# Redesigning a minibinder against a Gemella DUF302 protein

The target was a DUF302 domain-containing protein from Gemella.

Target sequence: MEKYLINDEFVNVKSRIEEYLEKNNIHQFLNINQGEYAKNVDLELEDIQYVIFGNPKVGTLLMQDDLYLSFNLPLKLLLIKREDKTEVLYEKPTSWLKEDHSDRIKEILPKMDNLYLDIIKHLEA

Starting binder: SDYFDDDLSEEELERAFIAWLELMARAYIEARRQGESEAEVFQLLANLEAYAPGAFEELSPESAEEARRRIEEILSQ

In silico complex, binder last:
């Protein structure tokens, strides 16, 4: 589990991630609406959110070679509000590597690691 | 960037969304049939449900209807 503390407010960090993904033509997927469920039971979940994203070609190529990468896809960022800062967490995609994975998986997962690092670098700028 | 930029035609992109959707549905059904733990099966279903609405929004109405029928067939196995 990778963890970064970003010196920016939760709503800004979420918006900056979403804008980064859109600018780079990366598809964002809808989360399960935890906020609607929480309002029904008088809970507030606005301090924790996933950003779920991916590319259908990449997802297809990975899962054609190892169907069980479905446990790890689509890609996710977890955002946690920490007063005036934001914690950003993700699983490092190369941590999913196995010795018997195809050359294609071995090429793609490091590129996905770099995507996460590029997002973090953008947020820290 | 290191992540793929799509150079796919609209038709190729639709097929990629459908192919990924089918693979996720197959992963879920295979896990159920192999008797994987309840937690693992629910994780696969949760991932499918997180992906599927956005994927269907990328499809034409005709492709979405066909994809829905194919996914329902996979899930009924």
């Amino acid at each position: 589990m990778e963890k970064y503390l970003i010196n920016d407010e939760f709503v800004n960090v979420k918006s900056r991630i979403e804008e980064y993904l859109e600018k780079n033509n990366i598809h964002q997927f809808l989360n399960i609406n935890q906020g609607e469920y929480a309002k029904n039971v008088d809970l507030e979940l606005e301090d924790i959110q996933y950003v779920i994203f991916g590319n259908p070609k990449v997802g297809t190529l990975l899962m054609q070679d190892d169907l069980y990468l479905s446990f790890n896809l689509p890609l996710k960022l977890l955002l946690i509000k920490r007063e005036d800062k934001t914690e950003v967490l993700y699983e490092k995609p190369t941590s999913w590597l196995k010795e018997d994975h195809s050359d294609r998986i071995k090429e793609i997962l490091p590129k996905m690691d770099n995507l996460y690092l590029d997002i973090i670098k953008h947020l820290e700028a | 960037s290191d992540y793929f930029d799509d150079d796919l035609s609209e038709e190729e992109l639709e097929r990629a969304f459908i192919a990924w959707l089918e693979l996720m549905a197959r992963a879920y059904i295979e896990a159920r049939r192999q008797g994987e733990s309840e937690a693992e099966v629910f994780q696969l279903l949760a991932n499918l449900e997180a992906y599927a609405p956005g994927a269907f929004e990328e499809l034409s109405p005709e492709s979405a209807e066909e994809a829905r029928r194919r996914i329902e067939e996979i899930l009924s196995q």

All structures and binding outcomes here were predicted by computation, not measured.

## L23T, E40Q and E58A

The first design combined L23T, E40Q and E58A. In the starting binder, L23 on helix 1 lay against target T60, M63 and L67. On helix 2, E40 met target F71 and E58 grazed target H27.

Due to these swaps, the predicted interaction was severely undermined, and the starting binder remained the running best. No reliable bound arrangement emerged. The smaller, more polar threonine may have covered the target's nonpolar side chains poorly, but no single swap could be blamed.

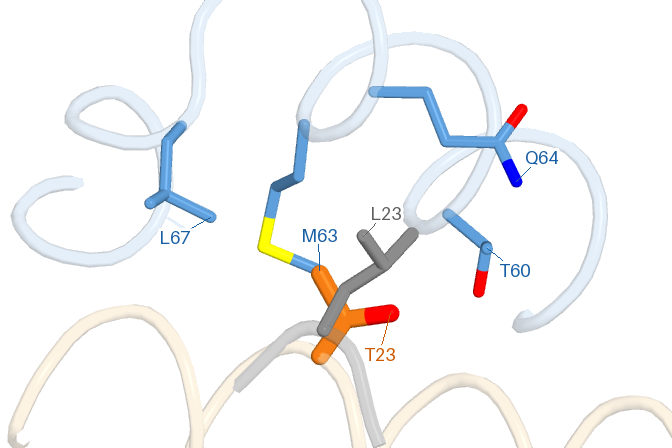
L23T beside target T60, M63, Q64 and L67, with the old side chain gray, the new one orange and the target's residues blue. Throughout, dashed lines are the polar contacts of just the one model drawn; a bond that most other predictions lack is treated as absent in the text.

## F17I, E40D and L44I

This design carried F17I, E40D and L44I. Binder F17, on helix 1, rested on target H27, F29 and P56. On helix 2, E40 touched target F71, and L44 touched target S70 and F71.

The substitutions sharply reduced predicted affinity and were dropped. The binder could not be placed with confidence. Losing an aromatic ring, shortening an acid and adding β-branched residues to both helices could each have contributed.

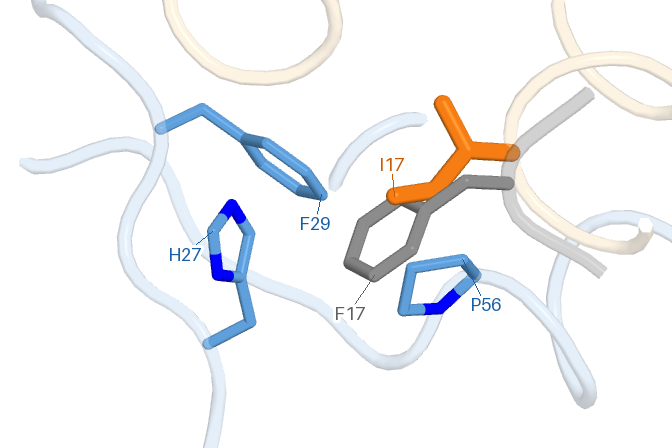
F17I with target H27, F29 and P56.

## W20H, Q43R and Y51F

Next came W20H on helix 1, with Q43R and Y51F on helix 2. Binder W20 spread across target F29, N55, P56, G59, M63, L73 and P74, and its backbone hydrogen-bonded to target T60. Binder Q43 touched target F71, while binder Y51 met target F29 and P74.

When assessed, this design was predicted to outperform the running best, and all three swaps were carried forward. H20 kept the backbone bond and touched target P56, G59 and M63. R43 stayed against target F71, adding a hydrogen bond to its backbone and a salt bridge to target E91. F51 retained the tyrosine's partners, and binder L13 reached target H27. The gain could not be assigned to any one swap.

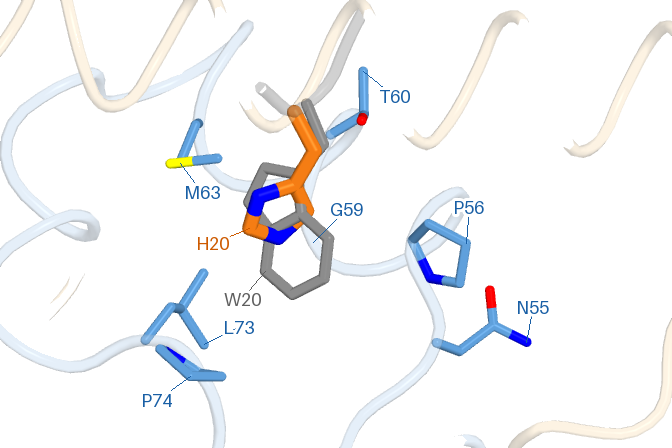
W20H among target N55, P56, G59, T60, M63, L73 and P74.

## A50I

A50I enlarged a helix 2 alanine whose backbone hydrogen-bonded to that of target L30.

Due to A50I, the modelled interaction was undermined, so alanine stayed. The isoleucine touched target I52, but binder N47 lost its contact with target L73 and its hydrogen bond to target K76. The added bulk probably shifted N47, one helical turn away, costing more than the new contact supplied.

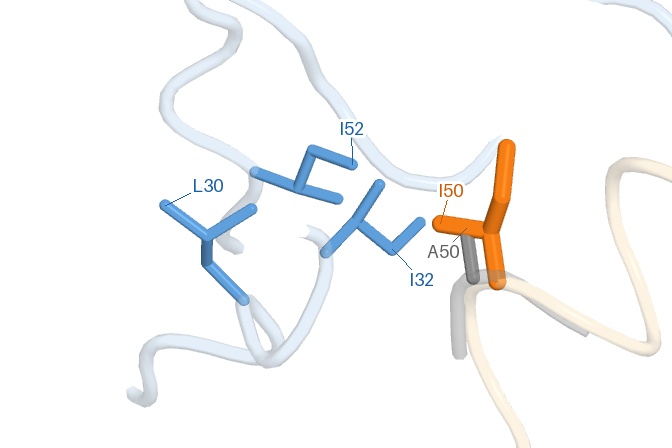
A50I near target L30, I32 and I52.

## Y3M

Y3M changed a tyrosine in the binder's N-terminal loop that leaned on target M112 and L115.

The substitution greatly reduced predicted affinity and was discarded. No trustworthy complex was obtained. A flexible methionine perhaps could not anchor the loop on this nonpolar patch as a broad, rigid ring did.

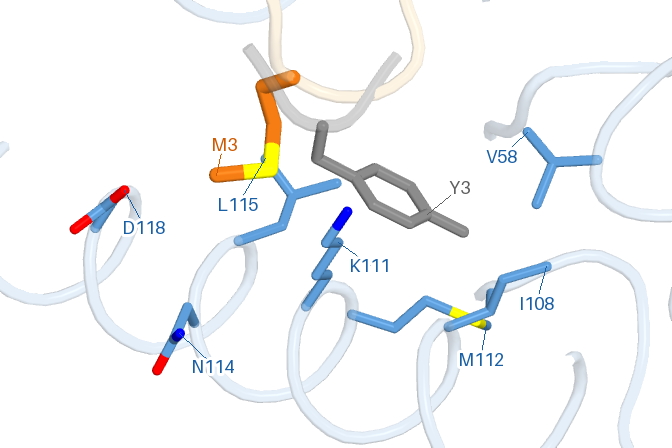
Y3M with target V58, I108, K111, M112 and L115.

## L23F

L23F put a ring in place of the helix 1 leucine that contacted target T60, M63 and L67.

On assessment, the binder fell far below the running best in the predictions, and leucine was retained. F23 kept those partners and added target Q64, while binder E30 reached target L67. However, binder F4 lost target V58, and binder H20 lost target P56 and G59. The ring likely acted as a wedge, gaining local contact while loosening the fit elsewhere.

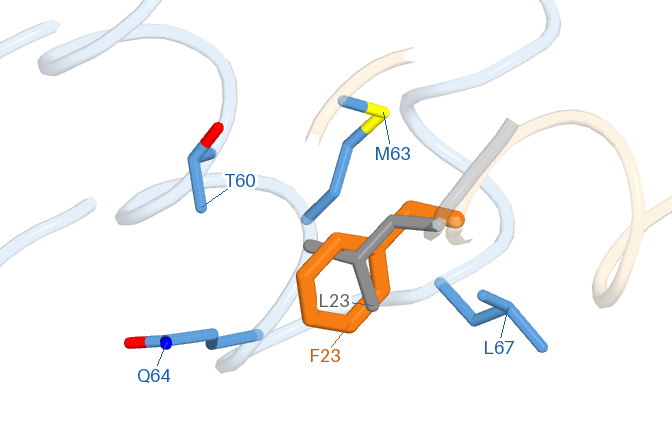
L23F against target T60, M63, Q64 and L67.

## M24I

M24I replaced a helix 1 methionine that sat against target M63.

Due to this swap, the computed interaction was badly weakened, and methionine stayed. The binder's position became uncertain. Both residues are hydrophobic, so shape was the likelier cause: isoleucine branches near the backbone and lacks methionine's flexible reach.

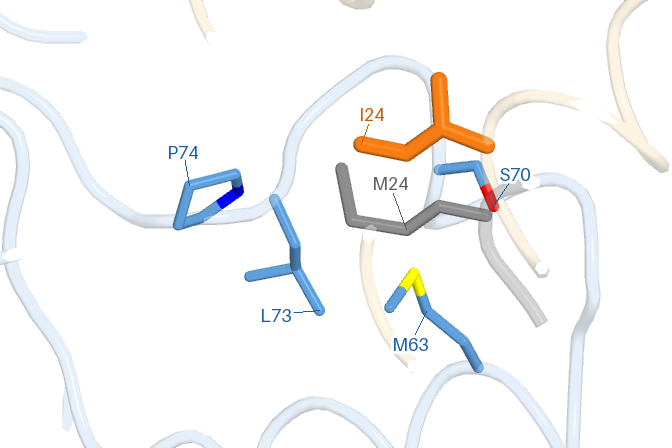
M24I near target M63, S70, L73 and P74.

## V41L

V41L altered a helix 2 valine that had no persistent contact with the target.

The substitution enhanced predicted affinity and joined the running best. Leucine made no lasting target contact either, so the contacts did not explain the gain. Leucine favors helices more than valine does, and it may have steadied the binder's own fold.

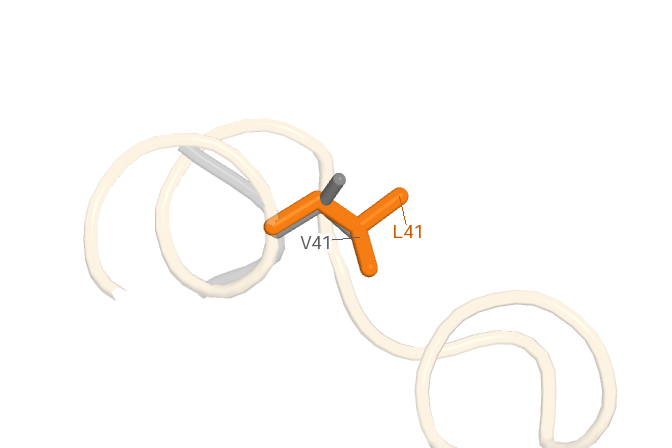
V41L, with no target residue close enough to be drawn.

## D5N, A19V and A31P

This design joined D5N, A19V and A31P. Binder D5 lay in a loop without a regular target partner. On helix 1, A19 brushed target T60 and A31 brushed target Y68.

Once assessed, the design was predicted to underperform the running best by a wide margin and was set aside. It yielded no dependable binding geometry. Proline, which lacks the backbone NH used in helical hydrogen bonds, was a plausible culprit, though the other swaps could not be excluded.

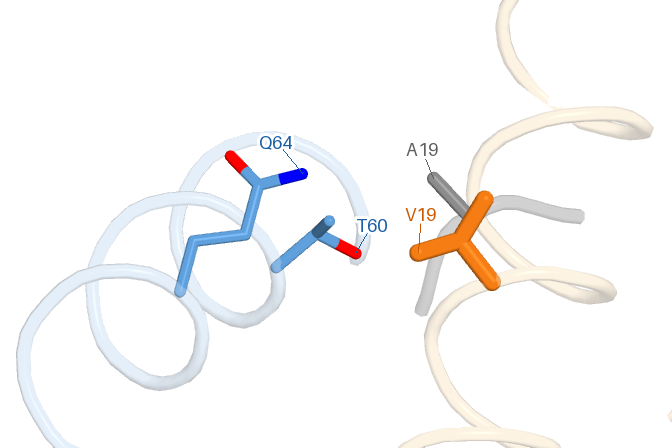
A19V beside target T60 and Q64.

## H20W

H20W restored the original tryptophan. Binder H20 had been touching target P56, G59 and M63, with its backbone hydrogen-bonded to target T60.

Due to H20W, the predicted interaction was strongly undermined, so histidine remained. No convincing complex formed. Tryptophan had been accommodated in the starting binder, which suggested that the intervening swaps had left less room for its bulk.

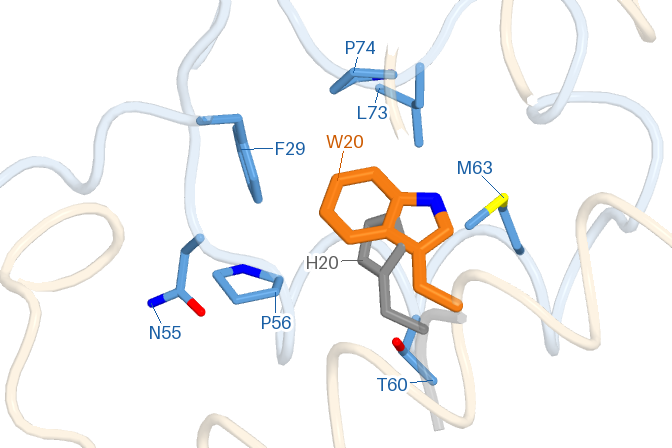
H20W among target F29, N55, P56, T60, M63, L73 and P74.

## R43Q

R43Q reversed another earlier swap. Binder R43 lay along target F71, hydrogen-bonded to its backbone and formed a salt bridge with target E91.

The substitution was roughly neutral for predicted affinity, and the running best kept arginine. Glutamine preserved the packing and hydrogen bond with target F71 but gave up the salt bridge. Binder N47 also lost its bond to target K76, and binder A50 its contact with target I52. The charge pair therefore seemed dispensable.

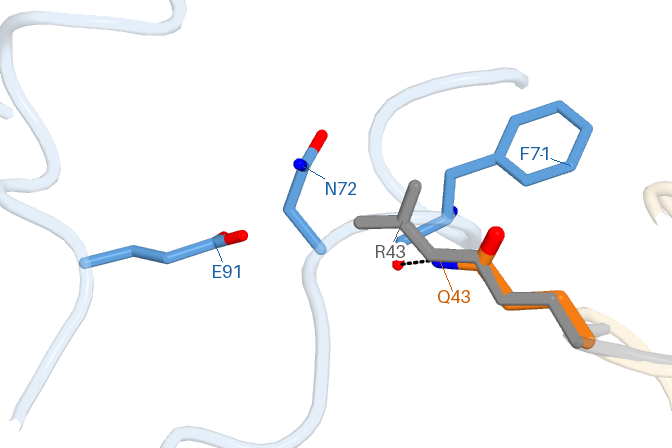
R43Q with target F71, N72 and E91.

## A27K, R43Y and F51L

Here A27K on helix 1 accompanied R43Y and F51L on helix 2. Binder A27 touched target L67, binder R43 engaged target F71 and E91, and binder F51 covered target F29 and P74.

The assessed binder trailed the running best by far in predicted binding, and none of the swaps was kept. Its placement was unresolved. A long, charged lysine facing leucine, a bulky tyrosine or the lost phenyl ring might each have spoiled the fit.

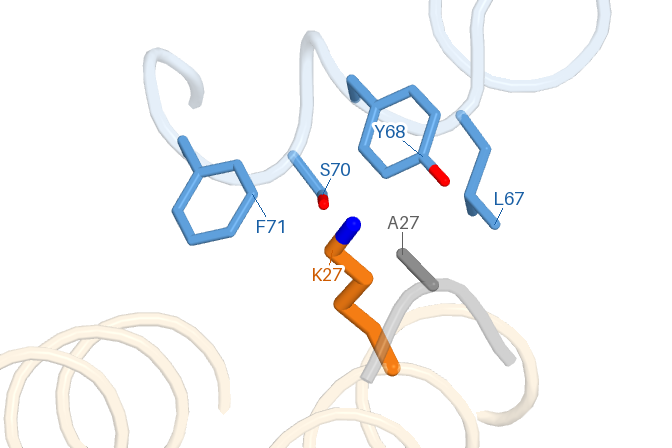
A27K near target L67, Y68, S70 and F71.

## E58D

E58D shortened a helix 2 glutamate that made only glancing contact with target H27.

Due to E58D, the modelled interaction was heavily undermined, and glutamate stayed. No bound structure could be trusted, and so faint a contact did not explain so large a loss. Aspartate keeps the charge but suits helices less well, so the damage may have been to the binder's fold.

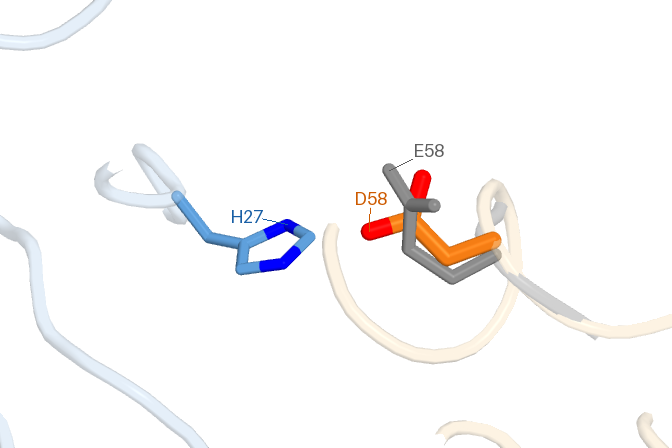
E58D near target H27, with the variant laid onto the earlier design's pose.

## E36F

E36F placed an aromatic ring in the loop between the binder's helices, where glutamate had no stable target contact.

The substitution enhanced predicted affinity and was carried forward. F36 settled against target Y68 and F71. Elsewhere, binder Y3 gained target L75, while binder L13 lost target H27. The ring probably helped by extending the interface over an aromatic patch that a charged side chain had left unused.

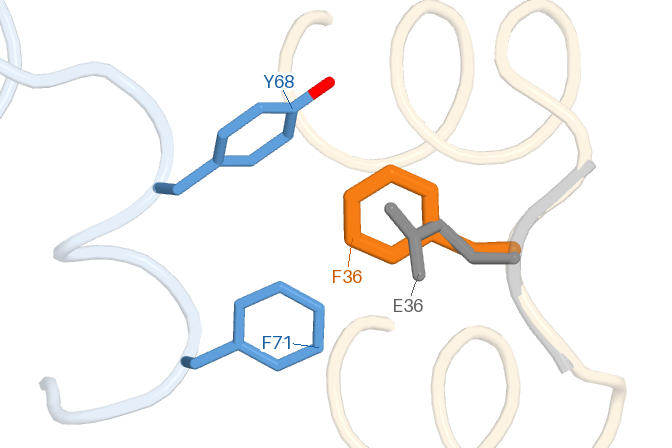
E36F with target Y68 and F71.

## H20M

H20M exchanged the helix 1 histidine that met target P56, G59 and M63 and hydrogen-bonded through its backbone to target T60.

When assessed, the binder was predicted to perform like the running best, which kept histidine. Methionine reproduced the same contacts, including the backbone bond. Taken with H20W, this suggested that moderate size mattered more here than aromaticity or histidine's polar nitrogens.

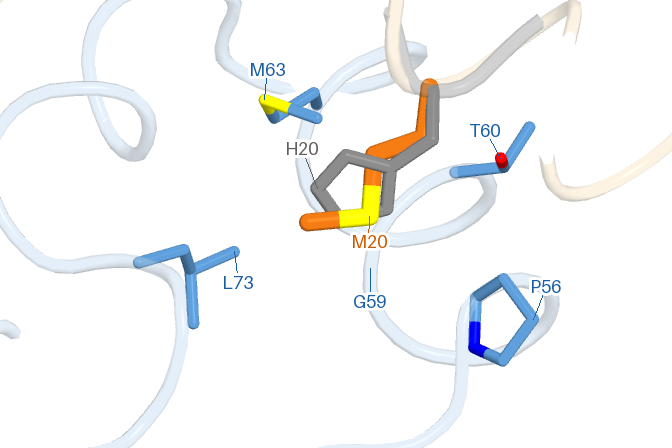
H20M among target P56, G59, T60, M63 and L73.

## L44F

L44F enlarged the helix 2 leucine that rested on target S70 and F71.

With L44F, the predicted strength of the interaction was essentially undisturbed, and leucine stayed. F44 kept those partners and added target Y68. Binder E30 also reached target Y68, and binder L13 regained target H27. In exchange, binder F36 lost target F71 and binder Y3 lost target L75. The two binder rings may have competed for one patch, so that gains and losses cancelled.

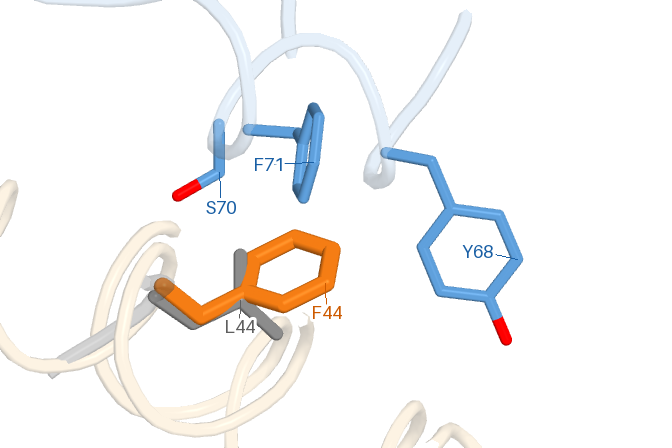
L44F beside target Y68, S70 and F71.

## What this target wants from a binder

The best design overall carried W20H, E36F, V41L, Q43R and Y51F. It was predicted to bind far better than the start, with a confidently modelled interface.

Final binder: SDYFDDDLSEEELERAFIAHLELMARAYIEARRQGFSEAELFRLLANLEAFAPGAFEELSPESAEEARRRIEEILSQ

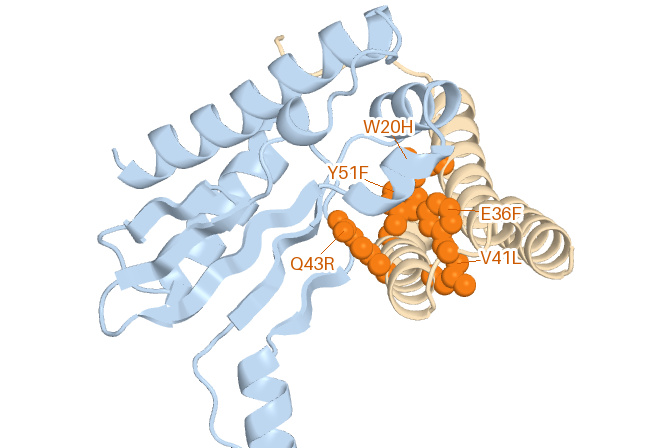
The whole final complex, with the target pale blue, the binder pale orange and the side chains that differ from the start as orange spheres.

The predictions favored a largely nonpolar binder face with carefully sized side chains. On helix 1, F17 covered target H27, F29 and P56, while binder positions 20, 23, 24 and 27 followed the target helix from P56 to L67. Histidine or methionine suited position 20, leucine 23 and methionine 24. In the N-terminal loop, tyrosine was preferred over methionine at position 3, against target M112 and L115.

Around target Y68 and F71, the predictions favored phenylalanine at binder position 36, and accepted leucine or phenylalanine at 44 and arginine or glutamine at 43. Binder N47, never varied, hydrogen-bonded to target K76 and to the backbone of target S70, F71 and L73. Nearby, the binder did better with a small alanine at 50, and its F51 covered target F29 and P74. Helix-friendly residues were preferred even at binder positions with little or no target contact, namely leucine at 41 and glutamate at 58.

The predictions argued against extra bulk at binder positions 23 and 50, tryptophan at 20 in the revised binder, β-branching at 24, aspartate at 58 and loss of the ring at 3. They favored reaching unused target surface over crowding positions that already fitted.